Student: The target is a DUF4136 domain-containing protein from Chlorobiaceae: MPGGWTTFRSLSDSDQAVFREATSQLLGVKYEPLLVRTQVVAGMNYEYYCLAKVVAPKSTWYPVLVQIFKPLQGKAVVKQIIR

The starting nanobody is: QVQLVETGGGLVQTGGSLRLSCKASGRTSDIFAMGWFRQAPGKERDFVAKIYVLFDVTTYADSVKGRFTISRDNASNMVYLLMNNLKPEDTAVYYCAAEDLDGIPYDDKNRQNYWGQGTQVTVSS

The two are predicted to dock like this:
């Protein structure tokens, strides 16, 4: 379905690469993406269902949604993190 | 510390429907996902469906997509598997499972898994 969101699925190698590209500059929180869905735009929107953990003693994992936009040209960027 | 109790199994004819229920009790506050697995005689345990508690995200095995629906009642810690258009190959013991994140070491991505005792589903022709 053009312009619609897919269902959530496991990450491909390219999905993992986009996630690392967009999140590589984030510090202090470890993100483990578990599932992804995508939407075709002028580029691609990605929404990752993730576990997140603050890099600190006694921290625990918690779920978040990480929304990323990958333009046709340029670096993927995080648009929003929803907790 | 989490206990899971399945109900709703039984004998049903091909094309029929059943709804399985799973009640979670105990230390349920850290459960982040619940799901269903099944094991047919002589086969390994197979994934059926999973629901993640935040945003109720669902995933399904390809063999059940369009026929089975997983849902959750957050207030009661209940998870349901509605099984429609059942086939003889759906015959199995169905297990409820839960995952939590409490106490996971920093370098360990795995979650504690809790399992029910299983409920038999038999689909006759």
């Amino acid at each position: 379905m053009p312009g619609g969101w897919t269902t959530f699925r496991s990450l491909s190698d390219s999905d993992q690469a986009v996630f690392r590209e967009a999140t590589s500059q984030l510090l202090g929180v470890k993100y483990e993406p578990l599932l992804v869905r995508t939407q075709v735009v002028a580029g691609m929107n990605y929404e990752y269902y993730c576990l997140a953990k603050v890099v600190a003693p006694k921290s625990t994992w918690y779920p978040v949604l990480v929304q990323i936009f990958k333009p046709l040209q340029g670096k993927a960027v995080v648009k929003q993190i929803i907790r | 510390q989490v206990q899971l109790v399945e109900t709703g199994g039984g004998l049903v004819q091909t094309g029929g429907s059943l709804r399985l229920s799973c009640k979670a009790s105990g230390r349920t506050s850290d459960i982040f996902a619940m799901g269903w697995f099944r094991q047919a005689p002589g086969k390994e345990r197979d994934f059926v469906a999973k629901i993640y508690v935040l945003f109720d995200v669902t995933t399904y095995a390809d063999s059940v997509k369009g026929r089975f629906t997983i849902s959750r009642d957050n207030a009661s810690n209940m998870v349901y598997l509605l099984m429609n258009n059942l086939k003889p190959e759906d015959t199995a013991v169905y297990y409820c499972a839960a995952e939590d994140l409490d106490g996971i070491p920093y370098d360990d991505k795995n979650r504690q898994n809790y399992w029910g005792q299983g409920t038999q589903v038999t689909v006759s022709s």

How does it sit?

Tutor: Mostly against the target's strands. Numbering the nanobody sequentially, its CDR1 residue F32 lies on target L34 and L51. In CDR2, Y52 meets L35 and Y49, L54 meets P63, F55 covers Y49, L65 and I82, V57 touches F8 and Y49, and T59 touches L35. In CDR3, L101 rests against L51 and W61. All structures and outcomes here are computed rather than measured.

Student: Does F55M with V57T reduce binding?

Tutor: Yes, the predicted drop is large, with no reliable placement. Losing the ring over target Y49, L65 and I82 could hurt, as could adding a hydroxyl beside F8.

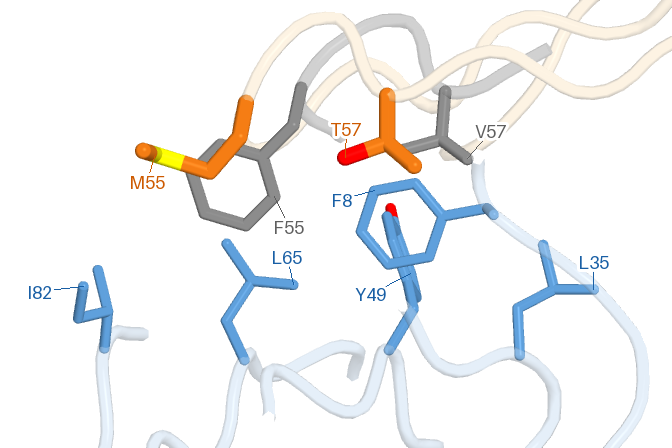
F55M and V57T near target F8, Y49, L65 and I82, with old side chains gray, new ones orange and target residues blue. These views use one predicted model apiece and draw its polar contacts as dashes; a bond that most other predictions lack is treated as absent in the text.

Student: Is it true that L54I with R111E leaves binding unaffected?

Tutor: Essentially, as modelled. Isoleucine keeps leucine's contact with target P63, and binder R111 only grazed L34. Binder F55 adds V64 and R83 without evident benefit, so the baseline stays.

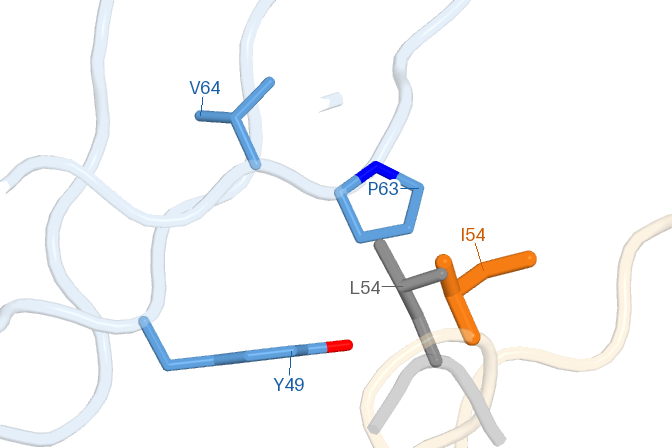
L54I beside target Y49, P63 and V64.

Student: Should Y52D, V53L and I104F together keep, gain or lose binding?

Tutor: They are expected to lose heavily, and the pose becomes uncertain. Binder Y52 lay against L35 and Y49, while V53 brushed Y49 and I104 brushed W61. No single substitution can be blamed.

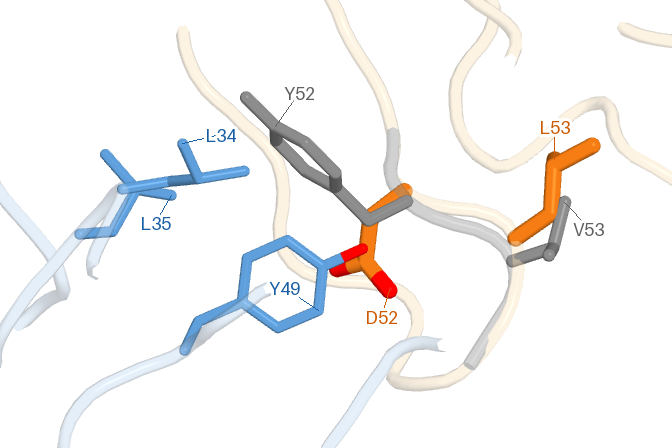
Y52D and V53L near target L34, L35 and Y49.

Student: Which binds more strongly, L54F with R111K or the baseline?

Tutor: They look equivalent in prediction, so the baseline stands. F54 still meets target P63, K111 makes no lasting contact, and F55 adds V64. Extra bulk at 54 apparently offers little.

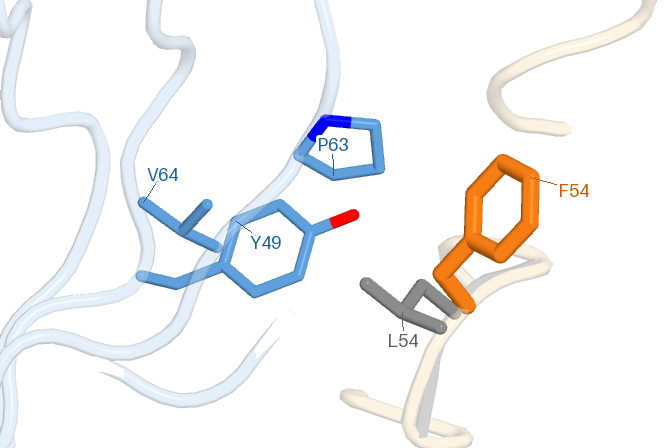
L54F beside target Y49, P63 and V64.

Student: Does F32L with Y52F reduce binding?

Tutor: Yes, predicted binding falls, and no dependable pose emerges. The pair removes a ring from target L34 and L51 and a hydroxyl from the side chain against L35 and Y49. Either might matter.

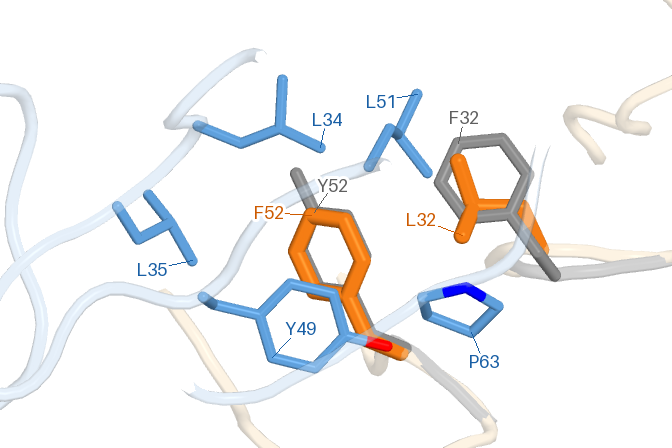
F32L and Y52F near target L34, L35, Y49 and L51.

Student: Would L54K with Y106E leave binding unaffected?

Tutor: No, predicted binding rises greatly, making this the baseline. K54 keeps the P63 contact, reaches R83 and hydrogen-bonds to its backbone. Binder Y106 skimmed W61, whereas E106 has no settled partner. Binder V53 gains a backbone hydrogen bond to Y49, and F55 adds V64. Lysine's long chain and polar tip plausibly suit this spot, but the two substitutions cannot be separated.

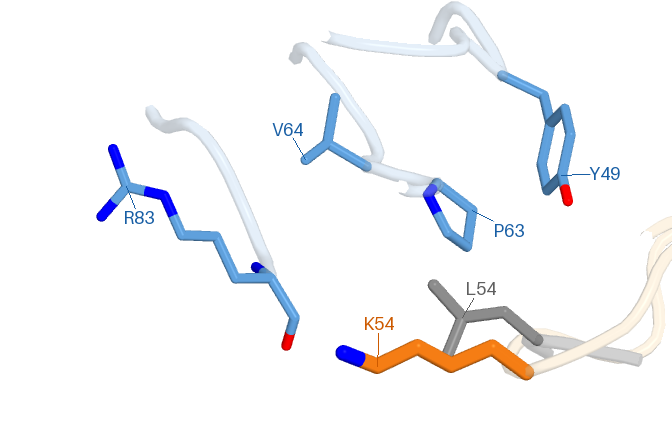
L54K beside target Y49, P63, V64 and R83.

Student: Is G103L expected to keep, gain or lose binding?

Tutor: Likely to lose it. Neither residue holds a target contact. Binder I104 gains L51 and E106 gains W61, but V53 loses its hydrogen bond to Y49. Perhaps the loop needs glycine's flexibility.

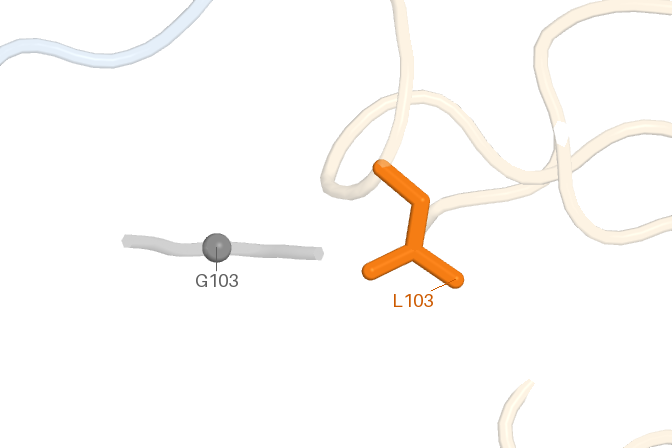
G103L, with the old binder laid onto the new pose and no target residue close enough to draw.

Student: How does D30S with Y52D and I104F rank against the baseline?

Tutor: The variant is predicted to be stronger and becomes the baseline. F104 settles against target L51 and W61, where isoleucine had no stable contact. D52 keeps Y49 but gives up L35, position 30 stays off the interface, and the V53 and K54 hydrogen bonds disappear. The new aromatic contact may outweigh those losses. Y52D and I104F fared poorly alongside V53L, so that leucine or the earlier background may explain the difference.

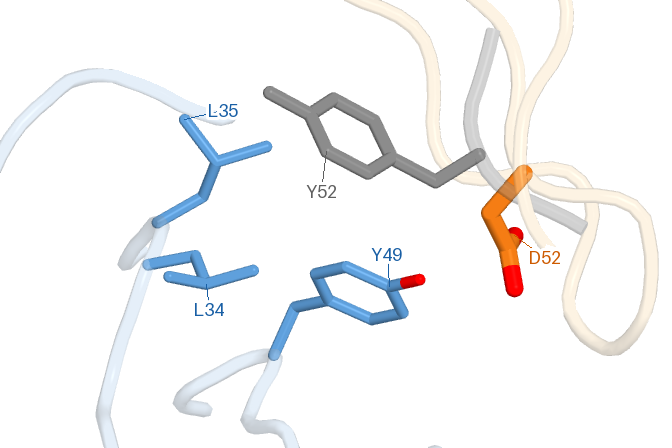
Y52D near target L34, L35 and Y49.

Student: Does F55M alone reduce binding?

Tutor: Yes, sharply in the prediction, leaving no trustworthy pose. Binder F55 spans Y49, P63, V64, L65, I82 and R83. Methionine is also hydrophobic, so this patch seems to need a broad, rigid ring.

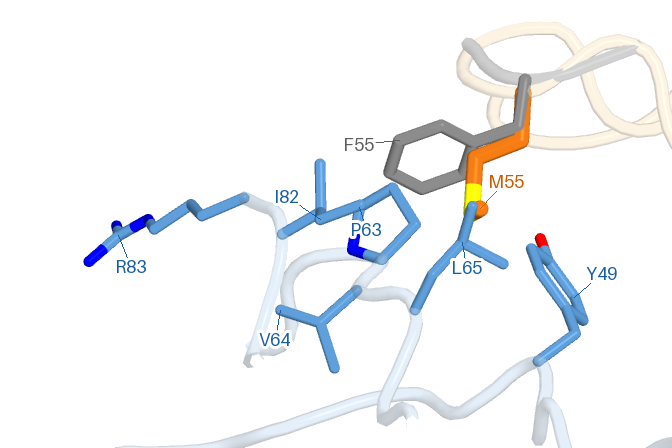
F55M, laid onto the earlier design's pose, among target Y49, P63, V64, L65, I82 and R83.

Student: Is it true that F32W, F104Y and K109N together leave binding unaffected?

Tutor: No, modelled binding drops. W32 adds target L34 and Y49 to L51, Y104 keeps L51 and W61, and position 109 is unengaged either way. Binder T59 loses a contact with F8. The contacts give no clear cause, and touching more residues does not guarantee improvement.

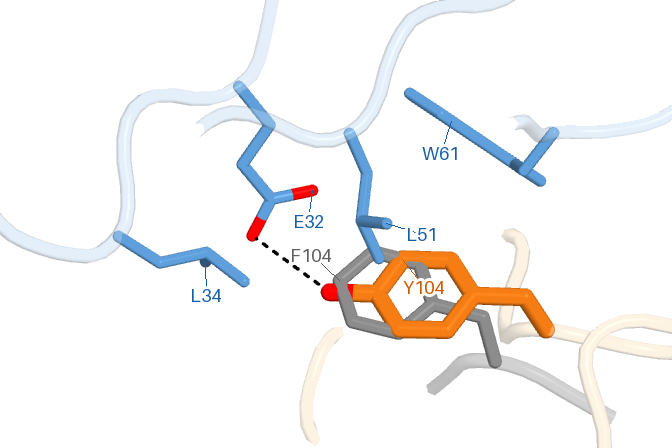
F104Y beside target E32, L34, L51 and W61.

Student: Should D52N with V57F and F104W keep, gain or lose binding?

Tutor: A large loss is expected, with the placement unresolved. Binder D52 met Y49, V57 met F8 and Y49, and F104 met L51 and W61. Two larger side chains might crowd the interface, though the lost charge could also matter.

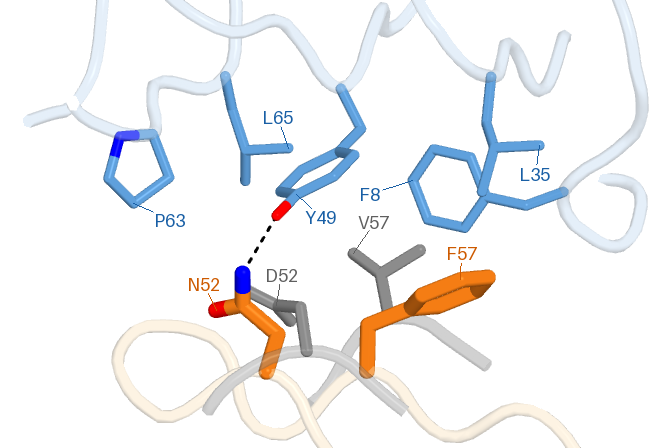
V57F and D52N near target F8, L35, Y49 and L65.

Student: Which is stronger, P105D or the baseline?

Tutor: P105D appears stronger in the model and is carried forward. Neither residue at 105 engages the target, but binder E106 now touches target E32, while V57 loses Y49. Replacing proline may let CDR3 settle differently.

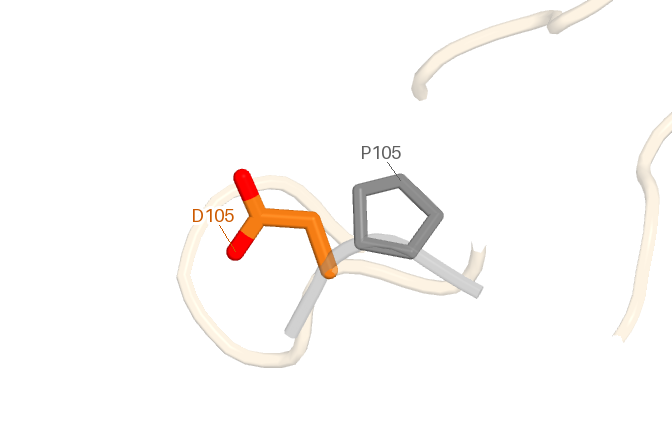
P105D, with no target residue close enough to draw.

Student: Does combining D52F, T58L and E106Y reduce binding?

Tutor: Yes, by a wide predicted margin. In this baseline, binder E106 forms a salt bridge with target K30 and touches W61 and E32, despite sharing E32's charge. Tyrosine keeps only E32. F52 adds L35, position 58 still just brushes F8, F55 regains R83 and V57 regains Y49. The lost salt bridge is a plausible cause, though not isolated.

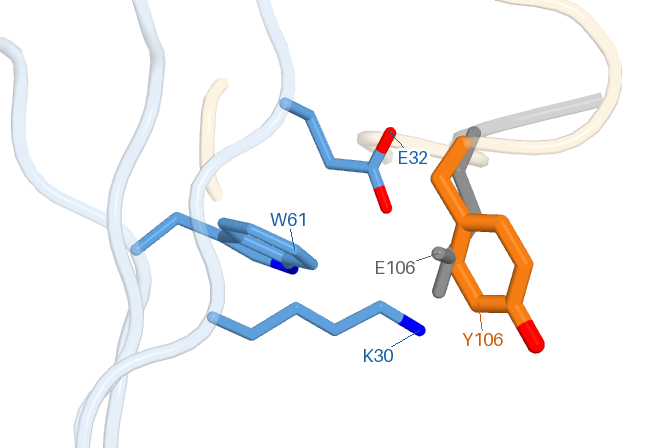
E106Y beside target K30, E32 and W61.

Student: Would V57F alone leave binding unaffected?

Tutor: No, computed binding drops steeply. F57 keeps target F8 and reaches L65, but binder F55 loses I82. New contacts from L101 to P63 and K109 to E32 do not compensate. The added ring may be intruding on F55's site.

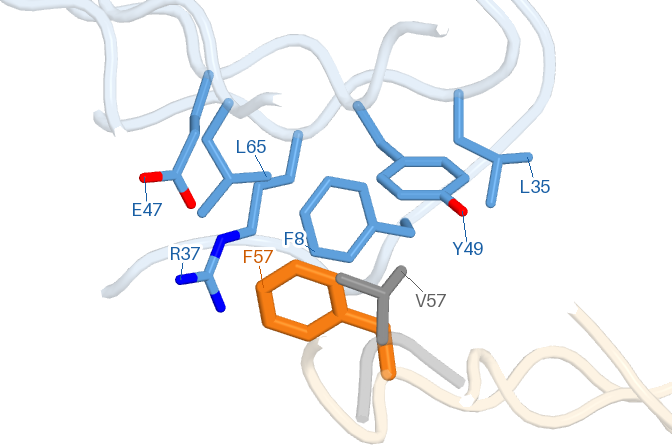
V57F near target F8, L35, Y49 and L65.

Student: Is F32L alone expected to keep, gain or lose binding?

Tutor: Likely to lose a great deal. Leucine still touches target L51, but the pose shifts. Binder K54 and F55 leave P63, K54 moving onto Y49 and F55 reaching F8 and L35, while D52 loses Y49. The phenylalanine seems to help hold the whole nanobody in position.

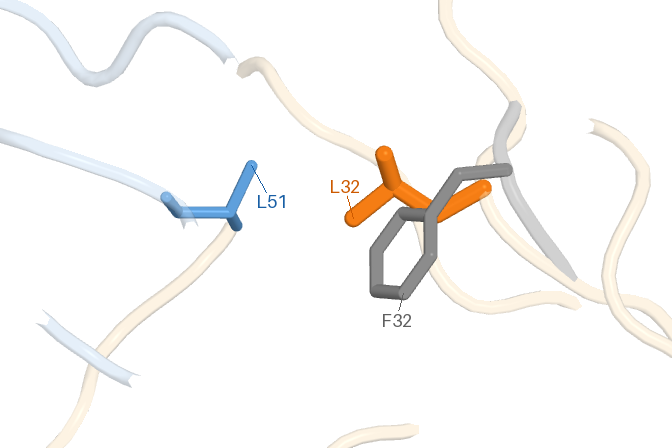
F32L beside target L51, with the old binder laid onto the new pose.

Student: How does F104I rank against the baseline?

Tutor: The baseline is predicted to bind much more strongly. F104 touches target E32, L34, L51 and W61, whereas isoleucine keeps only W61. Binder E106 also loses its K30 salt bridge and its E32 and W61 contacts, although V57 regains Y49. The ring probably both fills this patch and steadies the loop.

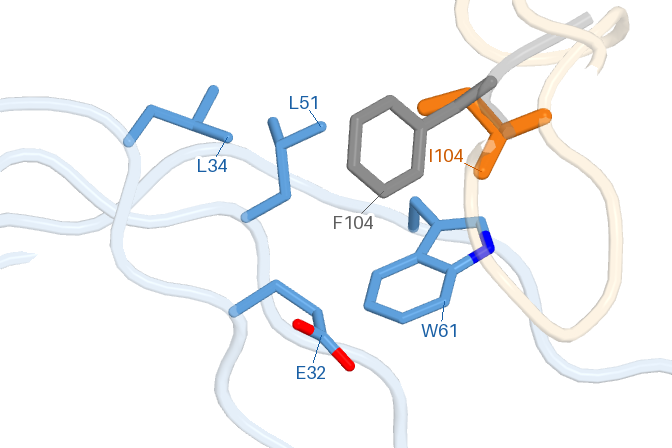
F104I beside target E32, L34, L51 and W61.

Student: Which design is best overall?

Tutor: The one carrying D30S, Y52D, L54K, I104F, P105D and Y106E, with a confidently modelled interface and far better predicted binding than the start: QVQLVETGGGLVQTGGSLRLSCKASGRTSSIFAMGWFRQAPGKERDFVAKIDVKFDVTTYADSVKGRFTISRDNASNMVYLLMNNLKPEDTAVYYCAAEDLDGFDEDDKNRQNYWGQGTQVTVSS

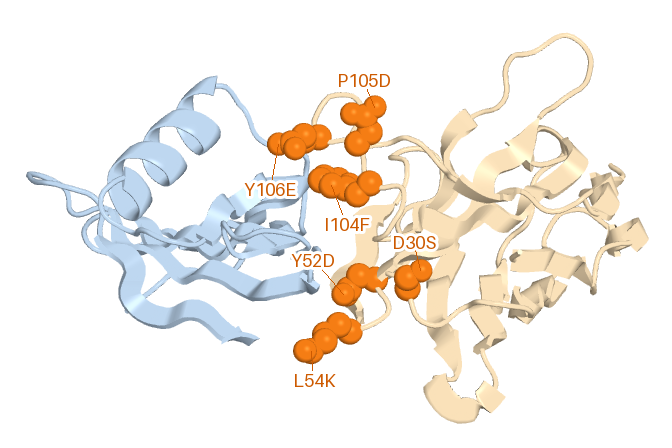
The final complex, with the target pale blue, the binder pale orange and side chains that differ from the start as orange spheres.

Student: What does this target want from a binder?

Tutor: The predictions favor phenylalanine at three binder positions: 55 over target Y49, P63, V64, L65 and I82; 104 over E32, L34, L51 and W61; and 32 against L51. Each suffers badly when replaced on its own by a non-aromatic hydrophobic residue. Around them, a compact V57 meets F8, T59 meets F8 and L35, and L101 meets L51 and W61.

Complementary charges appear to suit the edge, where binder E106 pairs with target K30 and binder K109 with target E32. The best design also has K54 against P63 and D52 against Y49, though neither is assessed alone. In CDR3, the predictions favor glycine over leucine at 103 and aspartate over proline at 105, probably through loop shape.

They argue against losing any of the three rings, putting a bulky ring at 57, or adding hydrophobic contacts at the expense of those already in place.